A minibinder for a YfbU family protein

Our target was a YfbU family protein from Rhizobiaceae, possibly a single domain of it. The site spanned helices and neighbouring loops, where arginines and acidic side chains lay alongside exposed phenylalanines. We began with a minibinder of 67 residues. Every structure and binding effect here was computed rather than measured, so any of them may be mistaken.

Target sequence: MTKIKLTDAERLILSNQYQILALLQPDQAKEHARANEIVTSGYEFYYSDLNPSLSDPVPAEVSEEIIDILDMFRAIEFSTRELGKKPSDYRIAFEGLDGNNDHPQYWFTKFVRRDLGRWEELKAYPDNSHTQTSLPTYRRMLSKWKANGKKFEMSHDDLTALAK

Starting binder: SLRHEILEEIKQIVREVAKELEEYKSSGSDDEETREVIQELSEILDILYKLLFSFRDLVDEIEKLEQ

Predicted complex (target, then binder):
């Protein structure tokens, strides 16, 4: 977890907010007063206690890669459906991401699929692949799909090439 | 047949929207207007793919009944 640093302006804003919360939530007033003391006195050792479980930001590049991967699997799903096949017939099915080893990718994928309802045609596939080989495999496939023009309707040969 | 012609028309619309989306993504612009257009086109593609799969399911169901 990154150490939290606060400017004097941020400390003033948080102090005002804790004072307001103490008035709106009297059952929690002592907790808000403690938070206010930490901020006004500048007790940096305890700044992490003020954090409402904020995660480190996910770089946009990570999210963009996941979007590209899901777009590729959307194309795979449509292409195989048109051929009367399934992605598993080509050994290229989407199986989710590894929730333990690819934490930002796993949670972002789950968020866009389940909370935002995007890529609905893929909804039956799992969220957790339970294997760290998923992301490297998708990256190799993605490179080939991009090199082949990012086709949304792929031939048998196109799909076979993705698996190699 | 009419239903296969409609399917090909939906696919053509998908191609056109996907092409426009790629043009905006590759433009190098990062202003708010460009980001909004990219988001809108992405949402349109979600709707179009839902339509594609729903229509493909309908075509398949009709062909089963015609056997």
């Amino acid at each position: 977890m990154t150490k939290i640093k606060l400017t004097d302006a941020e400390r003033l804003i948080l102090s005002n907010q804790y004072q307001i919360l103490a008035l709106l939530q009297p059952d929690q007033a002592k907790e808000h007063a403690r938070a206010n003391e930490i901020v006004t006195s500048g007790y940096e050792f305890y700044y992490s206690d003020l954090n409402p479980s904020l995660s480190d930001p996910v770089p946009a590049e990570v999210s963009e890669e996941i979007i590209d991967i899901l777009d590729m699997f959307r194309a795979i799903e449509f292409s195989t459906r048109e051929l009367g096949k399934k992605p598993s017939d080509y050994r290229i099915a989407f199986e989710g991401l590894d929730g333990n080893n690819d934490h930002p990718q796993y949670w972002f994928t789950k968020f866009v699929r389940r909370d935002l309802g995007r890529w609905e045609e893929l909804k039956a596939y799992p969220d957790n692949s339970h294997t760290q080989t998923s992301l490297p495999t998708y990256r190799r496939m993605l490179s080939k799909w991009k090199a082949n023009g990012k086709k949304f309707e792929m031939s048998h040969d196109d799909l076979t090439a993705l698996a190699k | 047949s009419l239903r296969h012609e409609i399917l090909e028309e939906i696919k053509q619309i998908v191609r056109e929207v996907a092409k426009e989306l790629e043009e905006y993504k590759s433009s190098g612009s990062d202003d708010e207007e460009t980001r909004e257009v990219i988001q809108e086109l992405s949402e349109i593609l979600d709707i179009l793919y839902k339509l594609l799969f729903s229509f493909r399911d309908l075509v398949d169901e009709i062909e089963k009944l015609e056997q």

Two binder helices faced the site. The first set Lys11, Val14 and Arg15 against the target's Phe152, and paired Glu22 with the target's Lys150. The second ran past the target's Arg118, Arg74, Phe78 and Arg81. A script chose the substitutions, and each step was made on the best design so far, the baseline, and compared with it.

Step 1. We started with glutamate in place of Leu52 and tyrosine in place of Phe53 on the binder's second helix. Predicted binding was weaker. Leu52 had rested on the target's Phe78, whereas glutamate formed a salt bridge with Arg81. Phe53 had lain against the target's Glu77, Phe78, Arg81 and Glu121; tyrosine kept Arg81 and Glu121 and hydrogen-bonded to the arginine. Both positions thus let go of Phe78, and the polar gains perhaps failed to repay that loss. The first helix also changed partners, with Lys11 leaving the target's Phe152 and Glu153 while Val14 and Arg15 met Phe78.

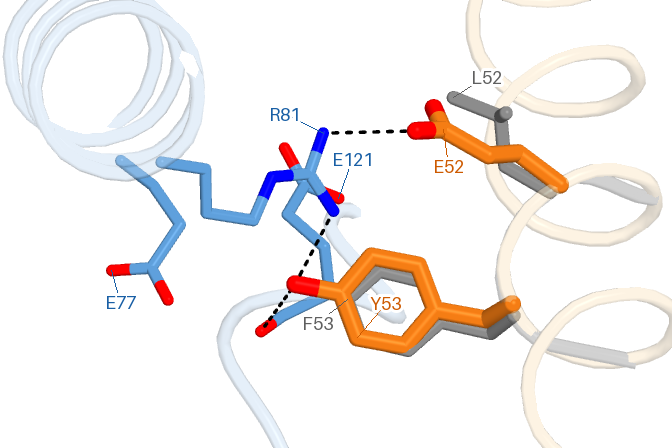
Glu52 and Tyr53 near the target's Glu77, Arg81 and Glu121, with the old binder laid onto the new pose; old side chains are gray, new ones orange and target residues blue. These views use one predicted model apiece and draw its polar contacts as dashes; the description keeps to bonds found in a majority of the models.

Step 2. Phenylalanine in place of Asp46 weakened predicted binding. This aspartate, on the second helix, had formed salt bridges with the target's Arg74 and Arg118. The ring could still lean on Arg118, but it offered no charge to either arginine, which was the likely cost. The binder's Lys50 also lost its salt bridge to the target's Glu120.

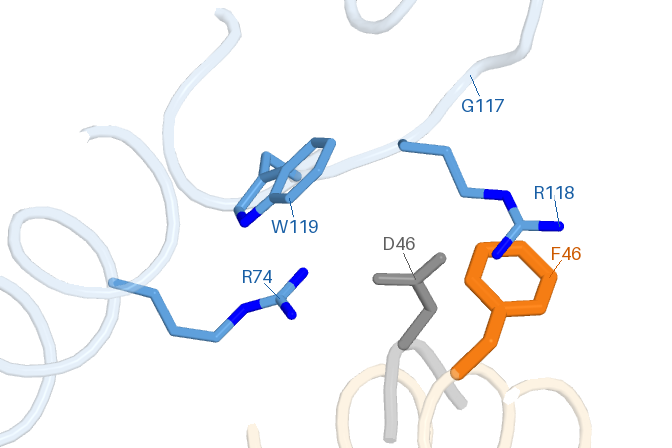
Phenylalanine in place of Asp46, with the target's Arg74, Gly117, Arg118 and Trp119.

Step 3. Next came leucine in place of Val14 and methionine in place of Leu52, one on each helix. Again, predicted binding was weaker. Position 14 still touched the target's Phe152, and position 52 still touched Phe78. With the same partners and the same hydrophobic character, these contacts did not explain the result.

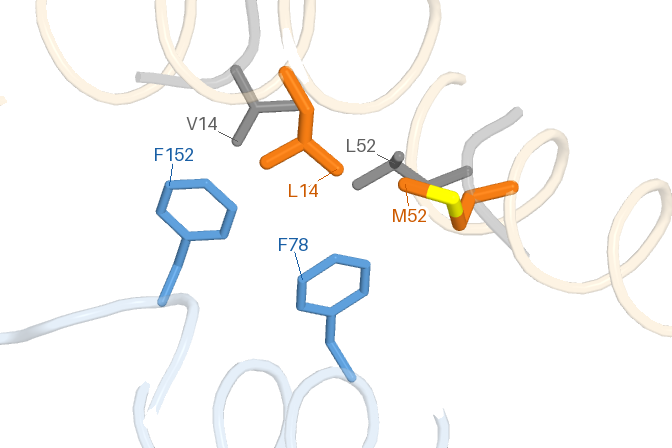
Leu14 and Met52 replacing valine and leucine, beside the target's Phe78 and Phe152.

Step 4. With glutamine in place of both Ser42 and Arg56, the design was predicted to bind more weakly. Position 42 only grazed the target's Arg118, before and after. Arg56 had lain against the target's Arg81, uncomfortably close in charge, but had also formed a salt bridge with Glu82. Glutamine removed the repulsion, along with the bridge and most of the packing. Arg56 may have given more than it cost, although neither substitution was tested alone.

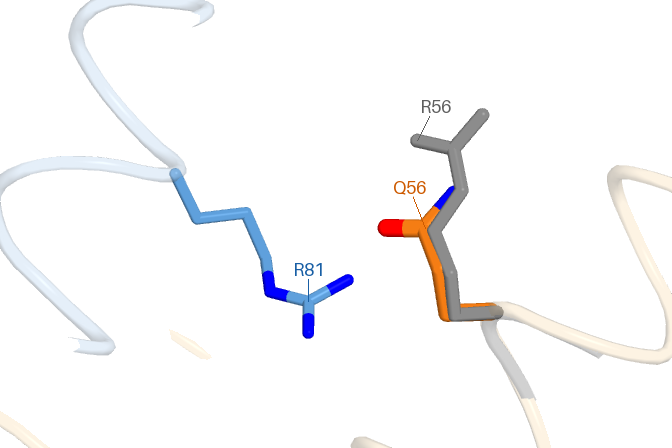
Glutamine in place of Arg56 near the target's Arg81, with the old binder laid onto the new pose.

Step 5. Glutamine in place of Asp57, toward the end of the second helix, gave weaker predicted binding. The aspartate had formed a salt bridge with the target's Arg81, and the neutral amide found no lasting partner. That suggested the negative charge was useful in this baseline, though the first helix also rearranged its contacts as in step 1.

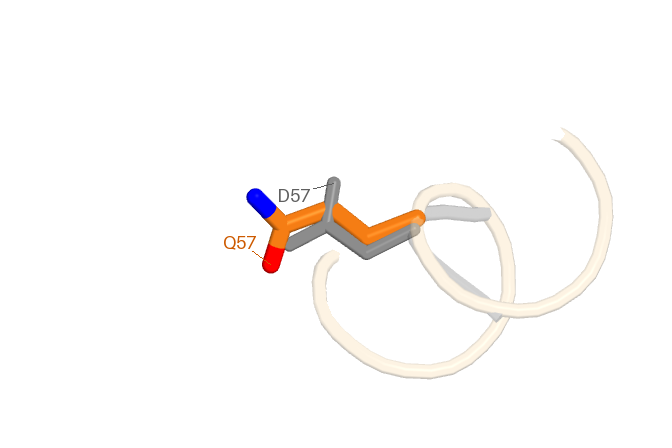
Glutamine in place of Asp57, with the old binder laid onto the new pose and no target residue near enough to draw.

Step 6. We then had leucine in place of Phe53 and threonine in place of Asp57. Predicted binding was about the same. Of the ring's target partners, leucine kept only Glu121, and threonine lost the salt bridge to Arg81. So a good deal of contact went at no apparent cost. One reading was that a smaller residue at 53 offset a loss at 57, but the pair could not establish that.

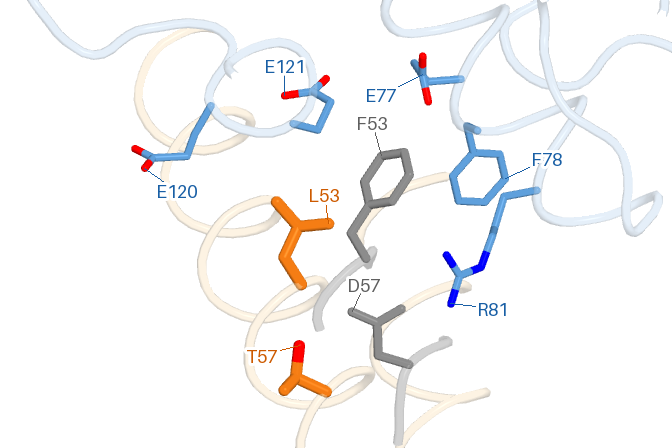
Leu53 and Thr57 replacing phenylalanine and aspartate, with the target's Glu77, Phe78, Arg81, Glu120 and Glu121.

Step 7. For tyrosine in place of Asp57, the prediction was weaker binding. The salt bridge to the target's Arg81 disappeared, and the large ring settled on nothing. Two quite different neutral residues had now fared alike when introduced alone, which pointed to the missing charge more than to size.

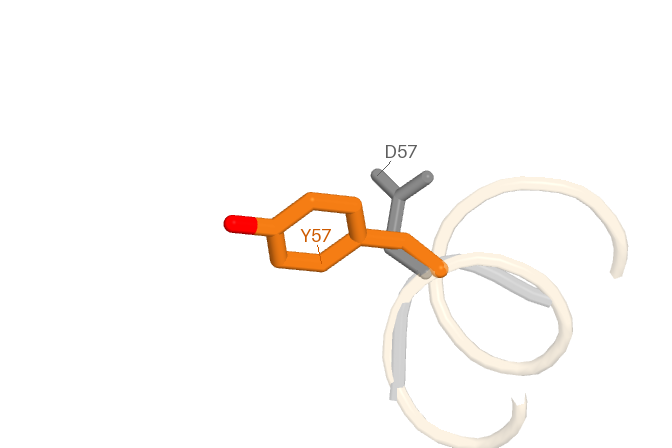
Tyrosine in place of Asp57, with the old binder laid onto the new pose and no target residue within drawing range.

Step 8. Alanine in place of Ser42, together with valine in place of Asp46, made predicted binding far weaker. The binder could no longer be placed reliably on the target, so there were no new contacts to interpret. Ser42 had merely brushed the target's Arg118, while Asp46 had held both Arg74 and Arg118. Given step 2, the aspartate was the likelier loss, though the alanine may have contributed.

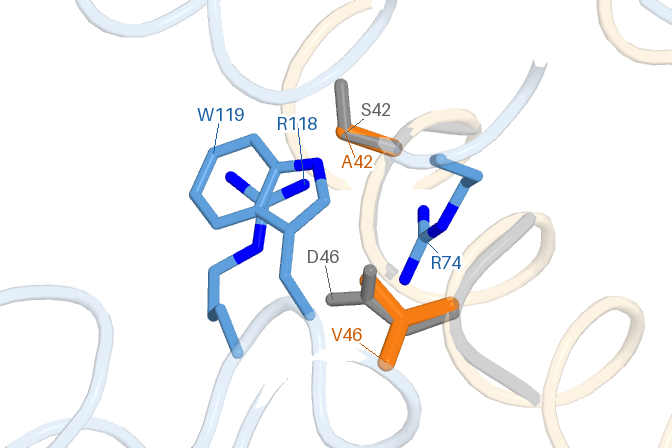
Ala42 and Val46 near the target's Arg74, Arg118 and Trp119, with the variant laid onto the earlier design's pose.

Step 9. This step put valine in place of Leu7, on the first helix, and tyrosine in place of Phe53. Predicted binding came out weaker. Leu7 had only just reached the target's Glu82, and valine made no persistent contact. Tyrosine again kept the target's Arg81 and Glu121 while giving up Glu77 and Phe78. New contacts elsewhere, including a salt bridge from the binder's Lys25 to the target's Asp71, did not make up the difference. Tyr53 had now appeared in two weaker designs, but never by itself.

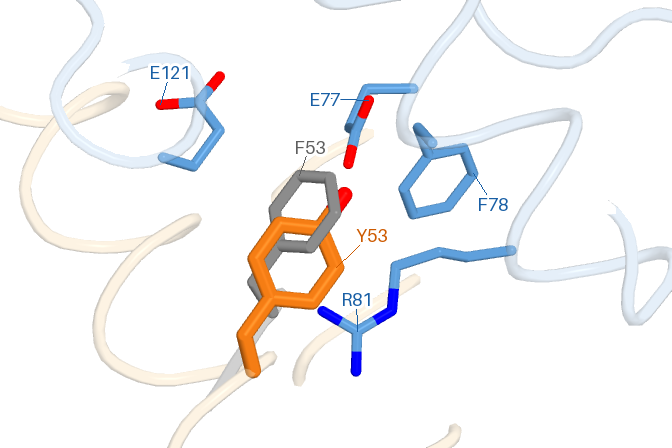
Tyrosine in place of Phe53, beside the target's Glu77, Phe78, Arg81 and Glu121.

Step 10. Phenylalanine in place of Tyr49 came with glutamate in place of Lys64, and predicted binding was stronger. In the middle of the second helix, Tyr49 had rested on the target's Arg74. Phenylalanine kept that contact and added Phe78, Glu121 and Phe152. Without a hydroxyl needing water or a hydrogen-bond partner, the ring probably nestled more easily among those side chains. Position 64 had no stable target contact either way, but its charge reversal could have acted at a distance, so the credit stayed with the pair. The first helix rearranged as in step 1, so that shift did not itself distinguish stronger from weaker designs. Both substitutions entered the baseline.

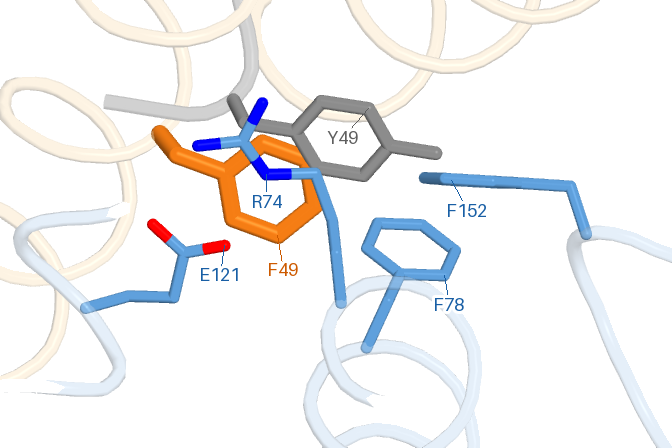
Phenylalanine in place of Tyr49, among the target's Arg74, Phe78, Glu121 and Phe152.

Step 11. On that new baseline, threonine in place of Phe53 strengthened predicted binding. Here the ring had lain against the target's Glu77, Arg81 and Glu121, no longer touching Phe78, and threonine scarcely reached Glu121. The contacts alone did not explain the gain. Perhaps a small polar residue suited these charged neighbours better than a bulky ring, a reading compatible with the earlier leucine and tyrosine designs. Thr53 was carried forward with Phe49 and Glu64.

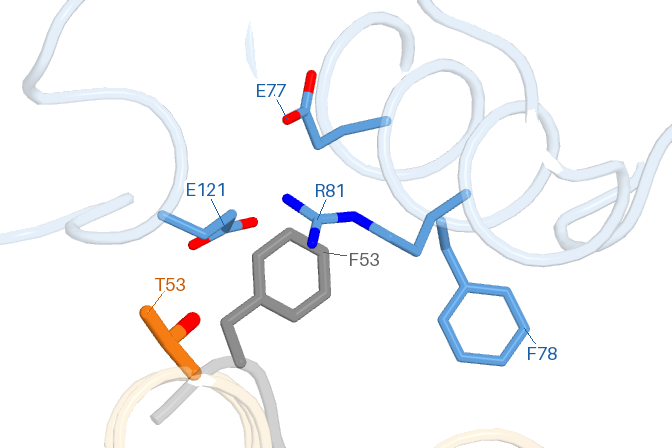
Threonine in place of Phe53, with the target's Glu77, Phe78, Arg81 and Glu121.

Step 12. Arginine in place of Ser42 led to weaker predicted binding. Where serine had hardly touched the target, arginine lay against Ile67, Arg118 and Trp119 and formed a salt bridge with Asp71. But it also brought positive charge close to the target's Arg118, and the binder's Lys25 came near the target's Lys150 while Leu45 lost its contact with Arg74. Repulsion and disturbed packing may have outweighed the additions.

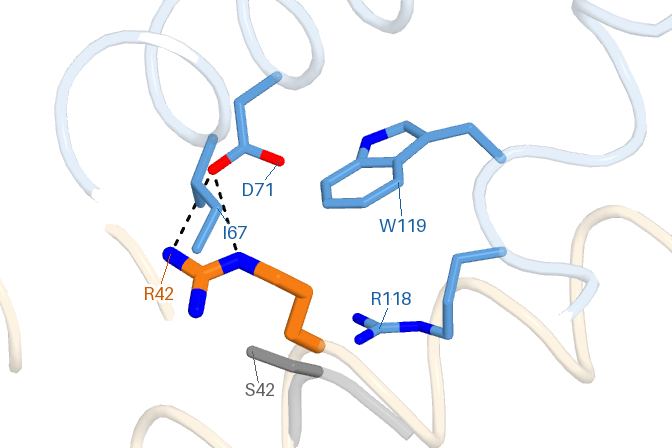
Arginine in place of Ser42, with the target's Ile67, Asp71, Arg118 and Trp119.

Step 13. Arginine in place of Lys50 left predicted binding essentially unchanged. In this baseline the lysine, on the second helix, rested against the target's Glu120. Arginine did likewise and added a salt bridge to it. Either long, positive side chain seemed to serve, and the baseline kept its lysine.

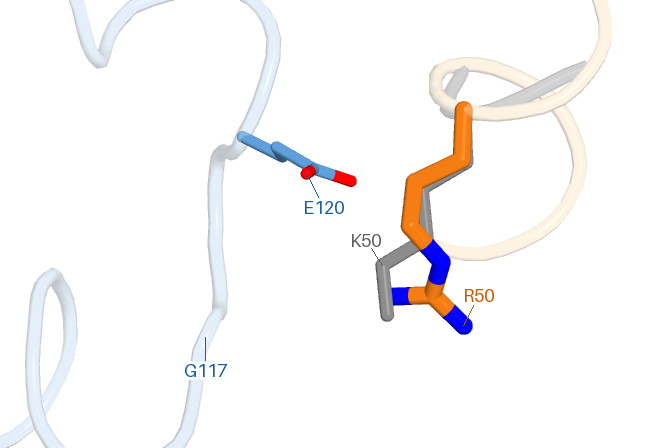
Arginine in place of Lys50, near the target's Gly117 and Glu120.

Step 14. With leucine in place of Lys50, predicted binding became weaker. The contact with the target's Glu120 vanished and nothing replaced it. Set beside the arginine result, this suggested that the position needed reach, positive charge or both, and leucine was shorter and neutral.

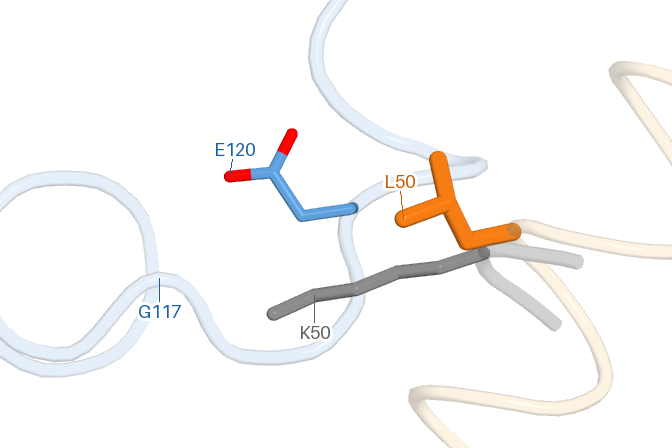
Leucine in place of Lys50, near the target's Gly117 and Glu120.

Step 15. Tryptophan in place of Asp46 was predicted to bind far more weakly. In this baseline the aspartate bridged the target's Arg74 and Arg118 and also hydrogen-bonded to the backbone of Trp119. Tryptophan leaned on Arg118 and bonded to the backbone of Gly117 instead, but both salt bridges were gone. The binder's Val14, Lys25 and Leu45 lost contacts too, although Thr53 and Asp57 gained some. As with phenylalanine and valine, a hydrophobic side chain apparently could not stand in for a carboxylate between arginines.

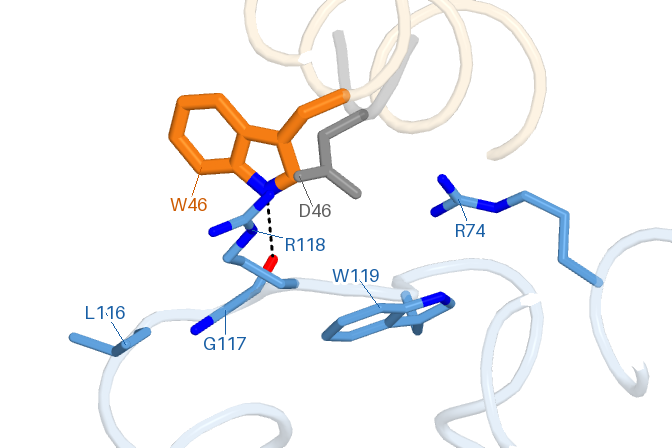
Tryptophan in place of Asp46, with the target's Arg74, Leu116, Gly117, Arg118 and Trp119.

Step 16. Tyrosine in place of Glu22, on the first helix, made no appreciable difference to predicted binding. Glutamate had formed a salt bridge with the target's Lys150. Tyrosine instead lay against the target's Asp71, Trp145 and Phe152 and hydrogen-bonded to the backbone of Asp71. It looked like an even exchange of charge pairing for aromatic packing, and Glu22 stayed.

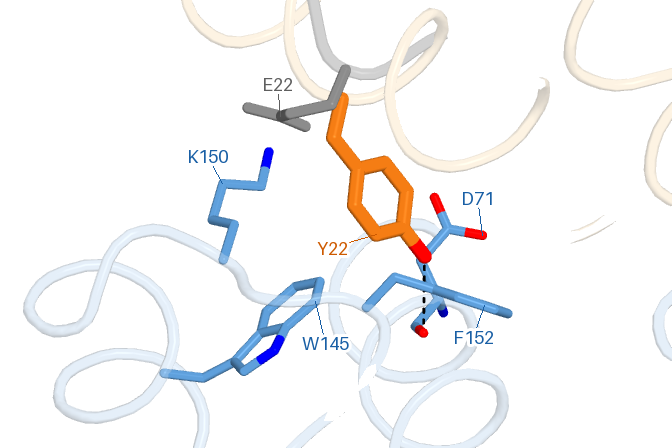
Tyrosine in place of Glu22, with the target's Asp71, Trp145, Lys150 and Phe152.

The best design overall was the baseline from step 11, carrying Phe49, Thr53 and Glu64. Its predicted binding was far stronger than that of the starting binder, and its interface was modelled with confidence.

Final binder: SLRHEILEEIKQIVREVAKELEEYKSSGSDDEETREVIQELSEILDILFKLLTSFRDLVDEIEELEQ

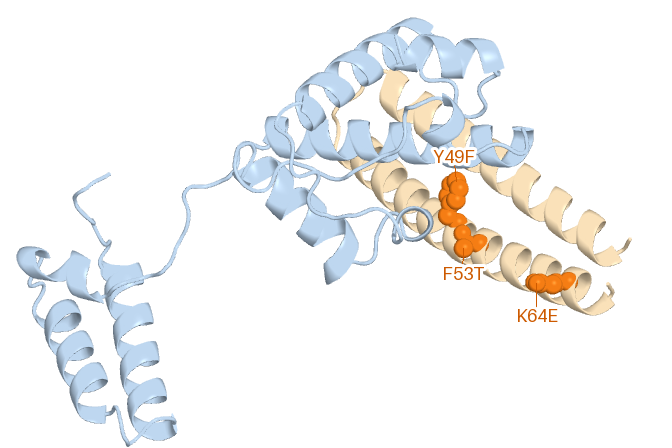
The whole final complex, with the target pale blue, the binder pale orange and the side chains that differ from the start as orange spheres.

So what did this target want from a binder? Most clearly, the predictions favored aspartate at binder position 46, engaging the target's Arg74, Arg118 and Trp119 backbone. They also favored a hydrophobic core, with the binder's Phe49, Val14 and Leu52 gathered around the target's Phe78 and Phe152, though these positions were only tested in paired substitutions and Phe49 arrived with Glu64. Beside that core, they preferred small, polar threonine to phenylalanine at 53, and lysine or arginine at 50, facing the target's Glu120.

Around the edge, the binder's Lys11, Arg15 and Lys25 paired with acidic target residues, and position 22 accepted glutamate or tyrosine. Asp57 and Arg56 seemed worth keeping, with the caution that their original salt bridges were absent from the final model. The predictions argued against hydrophobic residues at 46, leucine at 50, and arginine at 42 beside the target's Arg118. Throughout, they favored a side chain whose chemistry matched its neighbours over one that simply touched more of the target.